User: The target is a peptidase S24/S26A/S26B/S26C domain-containing protein: MSWADRAKEVLRGGKSTTVRPRGHSMKPKVNDGDLVTLQPAQADDLVVGDIVLVRVSGSDYLHLVKAIDGSRFQIGNNRGRINGWVGRNAIYGRAIKVEPT

My starting nanobody is: QVQLVESGGALVQPGGSLRLSCAASGFTFSILSMRWYRQAPGKEREWVAGIDIETGSTSYEDSVKGRFTISRDDARNTVYLQMNSLKPEDTAVYYCAAIVALDSNGLRRERYWGQGTQVTVSS

Here is the predicted structure of the unmutated complex.
């Protein structure tokens, strides 16, 4: 059971949704408890710096695209930690709005 | 009027080279990335190469790595795709695309497409 399971279902259905991520690893781009609006993202629309809802090694994150290499995407937080590389199907959505709590 | 205009498509023999150009004009917002896509008859459009405008980082689809090079002329707002060692499988219409930020934090964006240029690799 993932904190993002409902959002992933909605995004895979082609619809926008919101999440309220917790933690400090995305400060100041996303602060603890911010309301983040996500759209479904096709992997070929992503750019470096995008905030994405993504699965890396069995866990879900709201983190950054750090690098792009072919069909692979490096994911990391805003504090220098790298989660790893993922393929197209691991990226569920892209943030289009961040609203403070 | 926002425009992307591709040029340089041609008929070439296997093993040959081509350089495609994509000139961008009319953009009032920041371009985040410029990209090349291709679409072969009966296939979906696929990403080929991209360049991140801020950092200059480039990336390539696996089947073109080592053969294709994307580059940018900063002064002309133009990107190029140098295609070497061309194969019949590279035959497609090649499209330029721009990913454009619509706000200062880059969360809102829009993609613009060129009209395409035909590349045919045939003996």
């Amino acid at each position: 059971m993932s904190w993002a399971d409902r959002a992933k279902e909605v995004l895979r259905g082609g619809k926008s949704t919101t999440v309220r991520p917790r933690g400090h690893s995305m400060k100041p781009k996303v602060n603890d408890g911010d309301l983040v609006t996500l759209q479904p993202a096709q992997a070929d629309d992503l750019v470096v710096g995008d905030i994405v809802l993504v699965r890396v090694s069995g866990s879900d994150y709201l983190h950054l695209v750090k690098a792009i290499d072919g069909s692979r995407f490096q994911i990391g937080n805003n504090r220098g930690r790298i989660n790893g590389w993922v393929g197209r199907n691991a990226i569920y959505g892209r943030a289009i709005k961040v609203e403070p709590t | 009027q926002v425009q992307l205009v591709e040029s340089g498509g041609a008929l070439v023999q296997p093993g040959g080279s081509l350089r495609l150009s994509c000139a961008a004009s009319g953009f009032t917002f920041s371009i985040l990335s410029m990209r090349w896509y291709r679409q072969a008859p009966g296939k979906e459009r696929e990403w080929v190469a991209g360049i991140d405008i801020e950092t200059g980082s480039t990336s390539y689809e696996d089947s073109v790595k080592g053969r294709f090079t994307i580059s940018r002329d900063d002064a002309r707002n133009t990107v190029y795709l140098q295609m070497n060692s061309l194969k019949p499988e590279d035959t497609a219409v090649y499209y330029c695309a721009a990913i454009v930020a619509l706000d200062s934090n880059g969360l809102r964006r829009e993609r613009y497409w060129g009209q395409g240029t035909q590349v045919t690799v045939s003996s």

Where do they meet?

Model: The site includes the target's acidic D44, D45 and D50, the loop valines V47 and V48, I68 to G70, and a strand from R94 to V98. Nanobody numbering is sequential, and residues belong to the nanobody unless called the target's. All structures and outcomes are computed rather than measured, with each effect judged by comparing modelled interfaces.

User: L107 makes a backbone hydrogen bond to target R94 and rests against target A95, I96 and K97, while R108 grazes target I96. Would L107W with R108V bind less well than the start?

Model: Yes, far less well in the prediction, with no reliable pose. Tryptophan may be too bulky for this strand, but either replacement could be responsible.

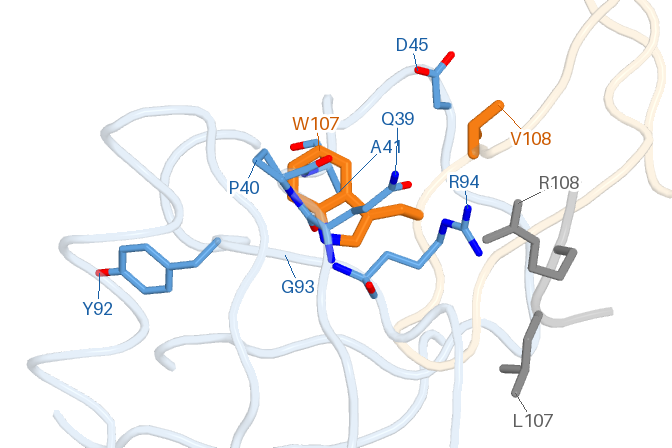
L107W and R108V overlaid on the earlier pose near target Y92, G93 and R94, with old side chains gray, new ones orange and target residues blue. These views use one predicted model apiece and draw its polar contacts as dashes; the text goes by what most predictions agree on, which may be fewer bonds.

User: R109 forms a salt bridge with target D50 and lies against the like-charged target R94. Is binding enhanced by R109I with R108H, beside target I96?

Model: No, predicted binding is greatly diminished, and the pose is uncertain. Isoleucine cannot pair with an aspartate, which may contribute.

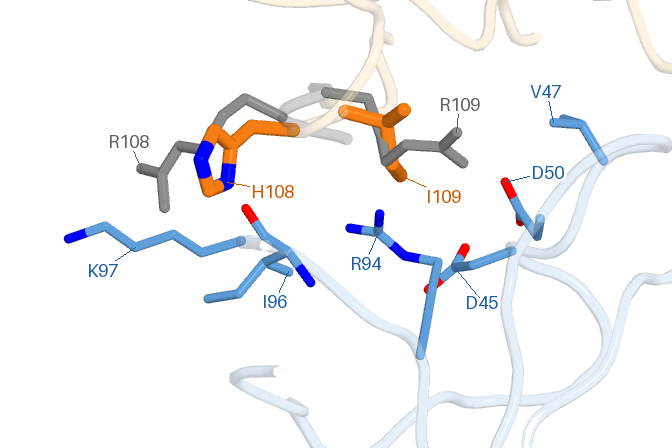
R109I and R108H overlaid on the earlier pose near target D50, R94 and I96.

User: D52 brushes target V48. R111 forms salt bridges with target D44 and D45 and bonds to the former's backbone. Can D52E with R111K out-bind the start?

Model: Yes, it is predicted to, and becomes the running best. E52 lies against target V48 and hydrogen-bonds to its backbone, while K111 keeps only the bridge to target D45. Glutamate's extra reach may explain the gain, though neither replacement is tested alone.

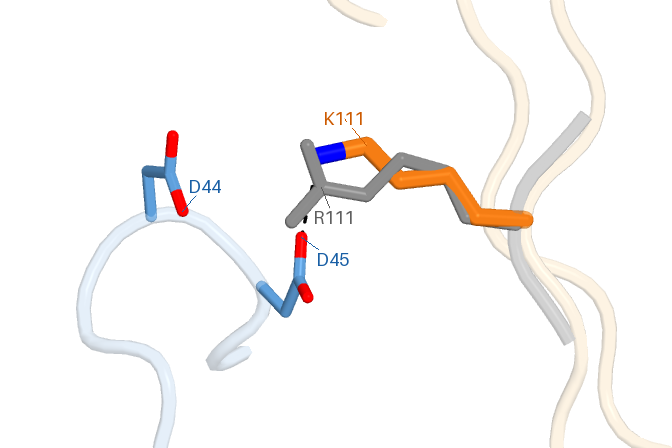
R111K with target D44 and D45.

User: E52 now holds target V48, and S59 skims target I68, D69 and G70. Should I expect E52M with S59V to leave binding intact, or change it?

Model: Expect a change for the worse. M52 meets target V47 and V59 meets target I68, but the bond to target V48 disappears and I99 leaves target V47. The new nonpolar contacts apparently cannot compensate.

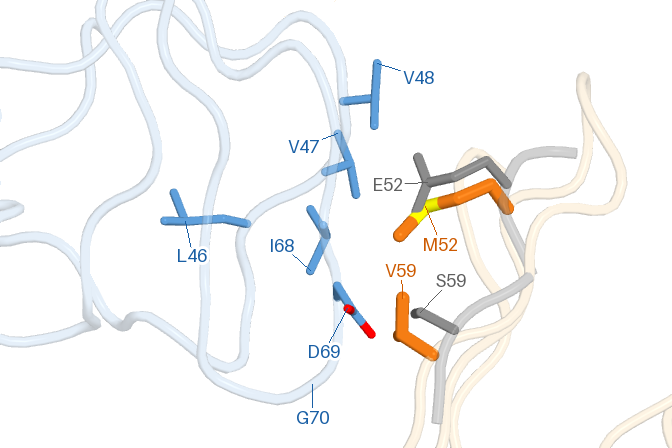
E52M and S59V with target V47, V48 and I68.

User: At those same positions, would E52R with S59Q bind less well than the running best?

Model: Yes, less well as modelled. Q59 settles against target I68, but R52 hardly reaches target V47 and V48, and both L32 and I99 lose target V47. A looser hold on the valine loop is a plausible cause.

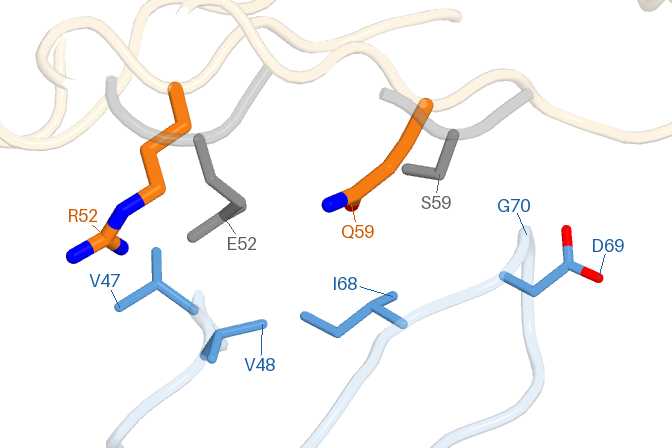
E52R and S59Q with target V47, V48 and I68.

User: R35 hydrogen-bonds to the backbone of target D44 and L46. Is binding enhanced by R35Q?

Model: No, predicted binding is diminished. Q35 only grazes target D44, and Y37 loses its bond to that residue's backbone. Glutamine probably lacks the length and hydrogen-bond donors to span both carbonyls.

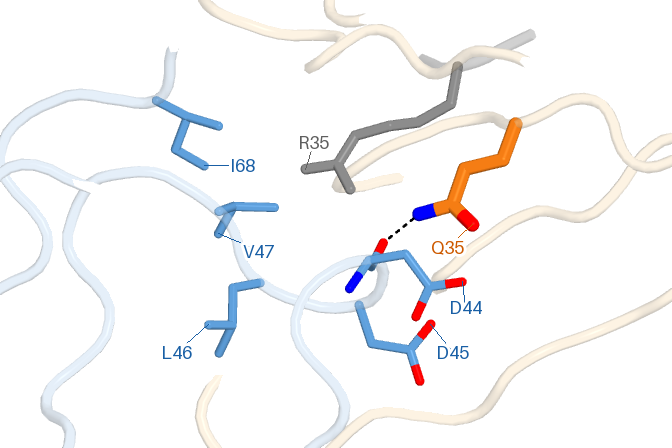
R35Q with target D44, D45 and L46.

User: G106 has only a glancing contact with target R94. Can G106N out-bind the running best?

Model: No, the prediction is roughly a tie, so glycine stays. N106 is just as peripheral, suggesting that its side chain adds little.

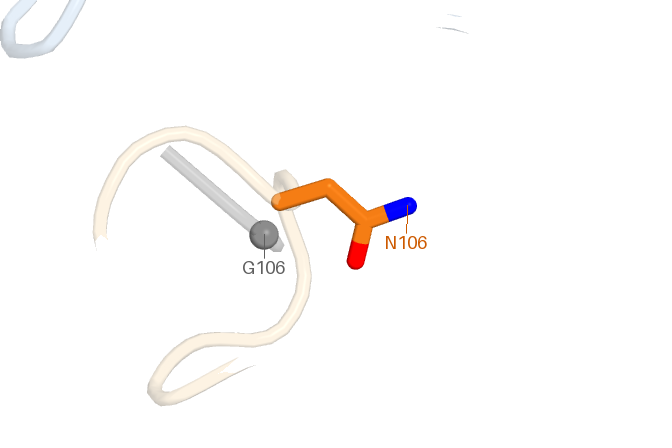
G106N, with no target residue close enough to draw.

User: In the running best, R109 bonds to the backbone of target D45 as well as meeting target D50 and R94. Should I expect R109N to change binding?

Model: Yes, expect it to worsen. N109 hydrogen-bonds to target D50 but loses the other contacts and the salt bridge. That seems to outweigh any relief from charge repulsion.

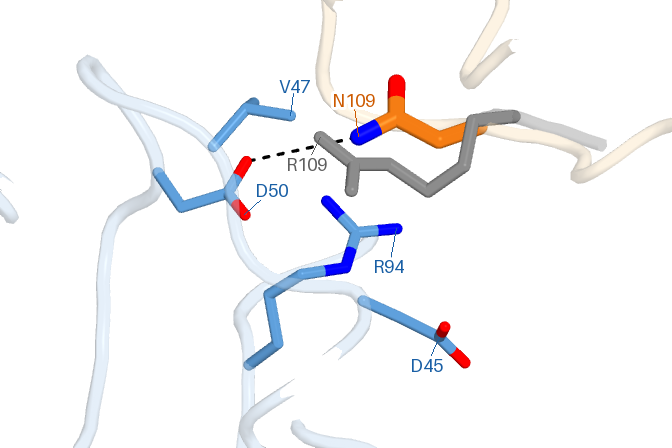
R109N with target D45, D50 and R94.

User: S33 lightly touches target V47. Would S33M bind less well than the running best?

Model: Yes, it is predicted to bind less well. M33 presses against target V47, but Y37 loses its bond to target D44 and L107 loses target A95. The added bulk may shift the nanobody's seating.

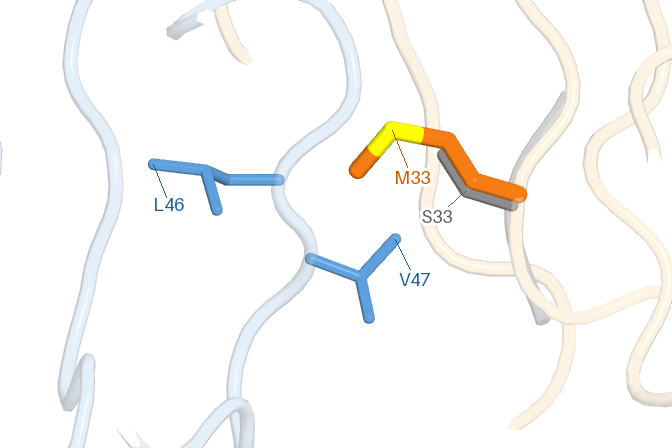
S33M with target L46 and V47.

User: E52 bonds to target V48, and R109 spans target D45, D50 and R94. Is binding enhanced by E52F with R109K?

Model: No, computed binding is greatly diminished. K109 keeps arginine's contacts, while F52 lies against target V47, V48 and I68 without the backbone bond. That loss is a likely contributor, though lysine cannot be cleared.

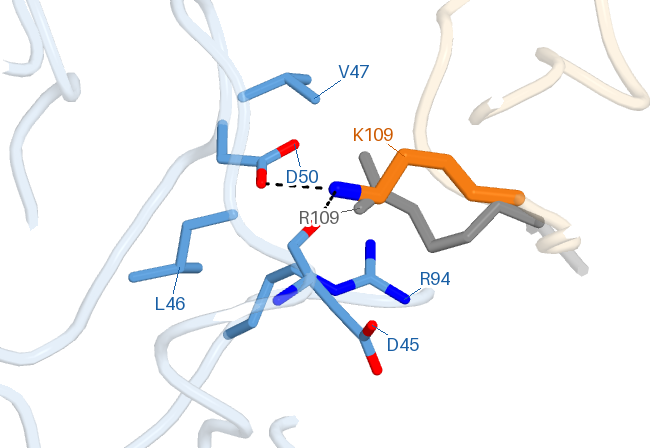
R109K with target D45, D50 and R94.

User: Replacing that same arginine, can R109Y out-bind the running best?

Model: Yes, in the prediction it can, and it is carried forward. Y109 keeps the bond to the backbone of target D45, hydrogen-bonds to target D50 and R94, and nestles against both and target V47. A neutral ring with a hydroxyl probably suits this patch of mixed charges.

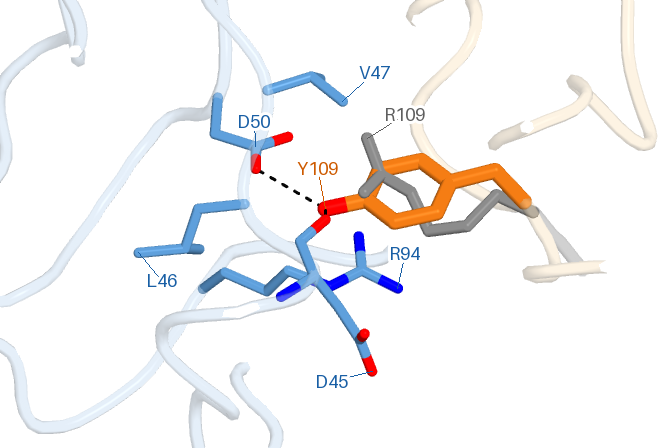
R109Y with target D45, V47, D50 and R94.

User: S33 grazes target V47, while L107 bonds to target R94 and rests on target I96 and K97. Should I expect S33K with L107I to leave binding intact?

Model: No, expect it to be much worse. No dependable pose emerges, so contacts cannot explain it. Crowding at 33 and branching near the backbone at 107 are both possibilities.

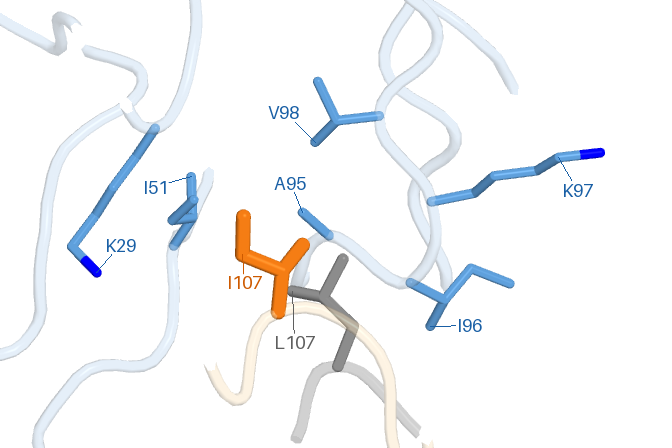
L107I with target A95, I96 and K97.

User: S30 has no lasting target contact, and R108 only brushes target I96. Would S30G with R108Q bind less well than the running best?

Model: No, it is predicted to bind better, and both replacements are kept. Q108 hydrogen-bonds to the backbone of target I96, while G30 still makes no steady contact. The new bond may secure CDR3 along the strand, although glycine could help indirectly.

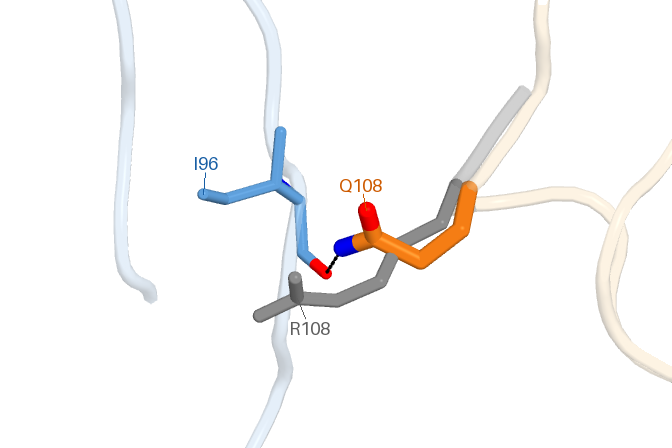
R108Q with target I96.

User: Y109 hydrogen-bonds to target D45, D50 and R94 and touches target V47. Is binding enhanced by Y109F?

Model: No, predicted binding falls sharply. F109 still lies against target D50 and R94, but the hydrogen bonds and the contact with target V47 vanish. Only the hydroxyl is removed, which strongly suggests that it anchors the ring.

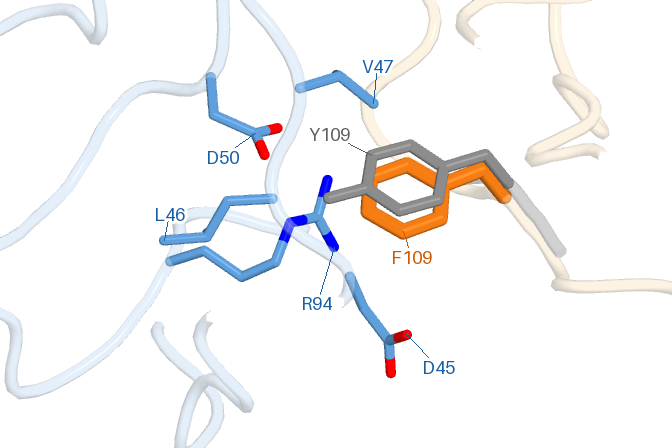
Y109F with target D45, D50 and R94.

User: E52 bonds to target V48, which T55 just reaches. Can E52I with T55I out-bind the running best?

Model: No, it falls far short in the prediction, with no trustworthy pose. Isoleucine's side chain cannot hydrogen-bond, which may matter at 52, but the two effects cannot be separated.

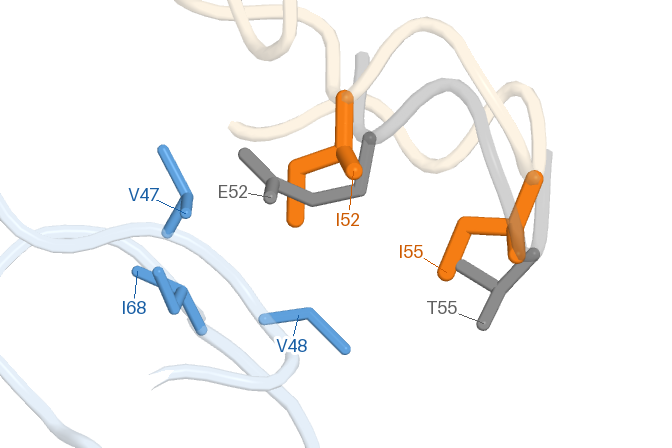
E52I and T55I with target V47, V48 and I68.

User: I99 sits against target D45 and V47, and E52 against target V48. Should I expect E52W with I99N to leave binding intact, or change it?

Model: Expect a large change for the worse. W52 contacts target V48 and I68 without glutamate's bond, while N99 keeps target V47 and bonds to the backbone of target D45. The cost could come from the lost bond, tryptophan's bulk or the polarity at 99.

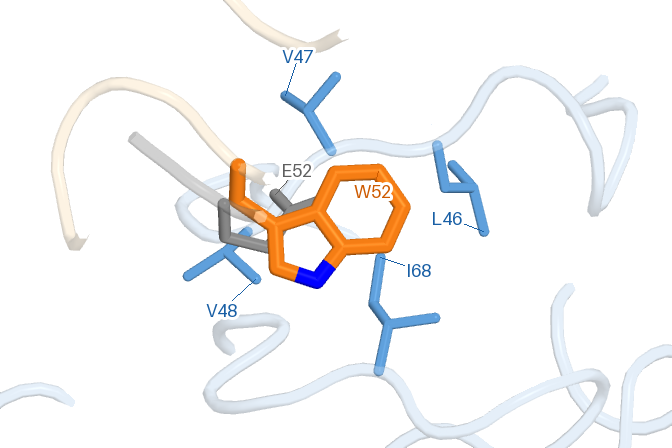
E52W with target V47, V48 and I68.

User: Which design is best overall?

Model: The one carrying S30G, D52E, R108Q, R109Y and R111K, which has a confidently modelled interface and is predicted to bind far better than the start: QVQLVESGGALVQPGGSLRLSCAASGFTFGILSMRWYRQAPGKEREWVAGIEIETGSTSYEDSVKGRFTISRDDARNTVYLQMNSLKPEDTAVYYCAAIVALDSNGLQYEKYWGQGTQVTVSS

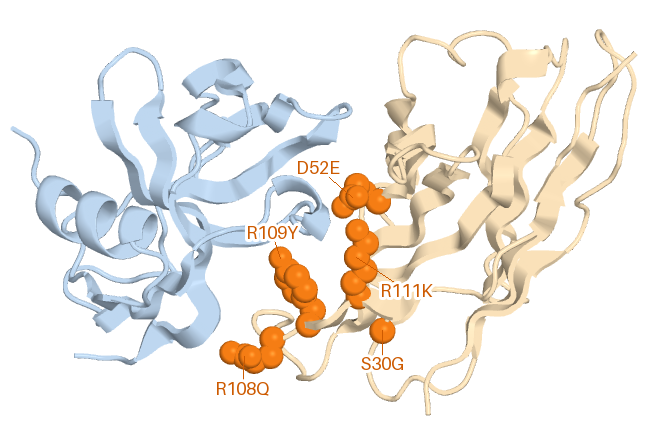
The whole final complex, with the target pale blue, the nanobody pale orange and side chains that differ from the start as orange spheres.

User: What does this target want from a binder?

Model: The predictions favor hydrogen bonds to its exposed backbone, supported by nonpolar packing. Single replacements give the clearest evidence: arginine at 35 for target D44 and L46, and tyrosine at 109 for target D45, D50 and R94.

Paired replacements point less firmly to glutamate at 52 for target V48, glutamine at 108 for target I96, lysine at 111 for target D45, and leucine at 107 along the strand. L32 and I99 supply the packing around target V47.

The predictions argue against shortening 35, removing the hydroxyl at 109, enlarging 33, or trading glutamate at 52 for a hydrophobic or positive side chain. Extra nonpolar contact does not appear to repay a lost backbone hydrogen bond here.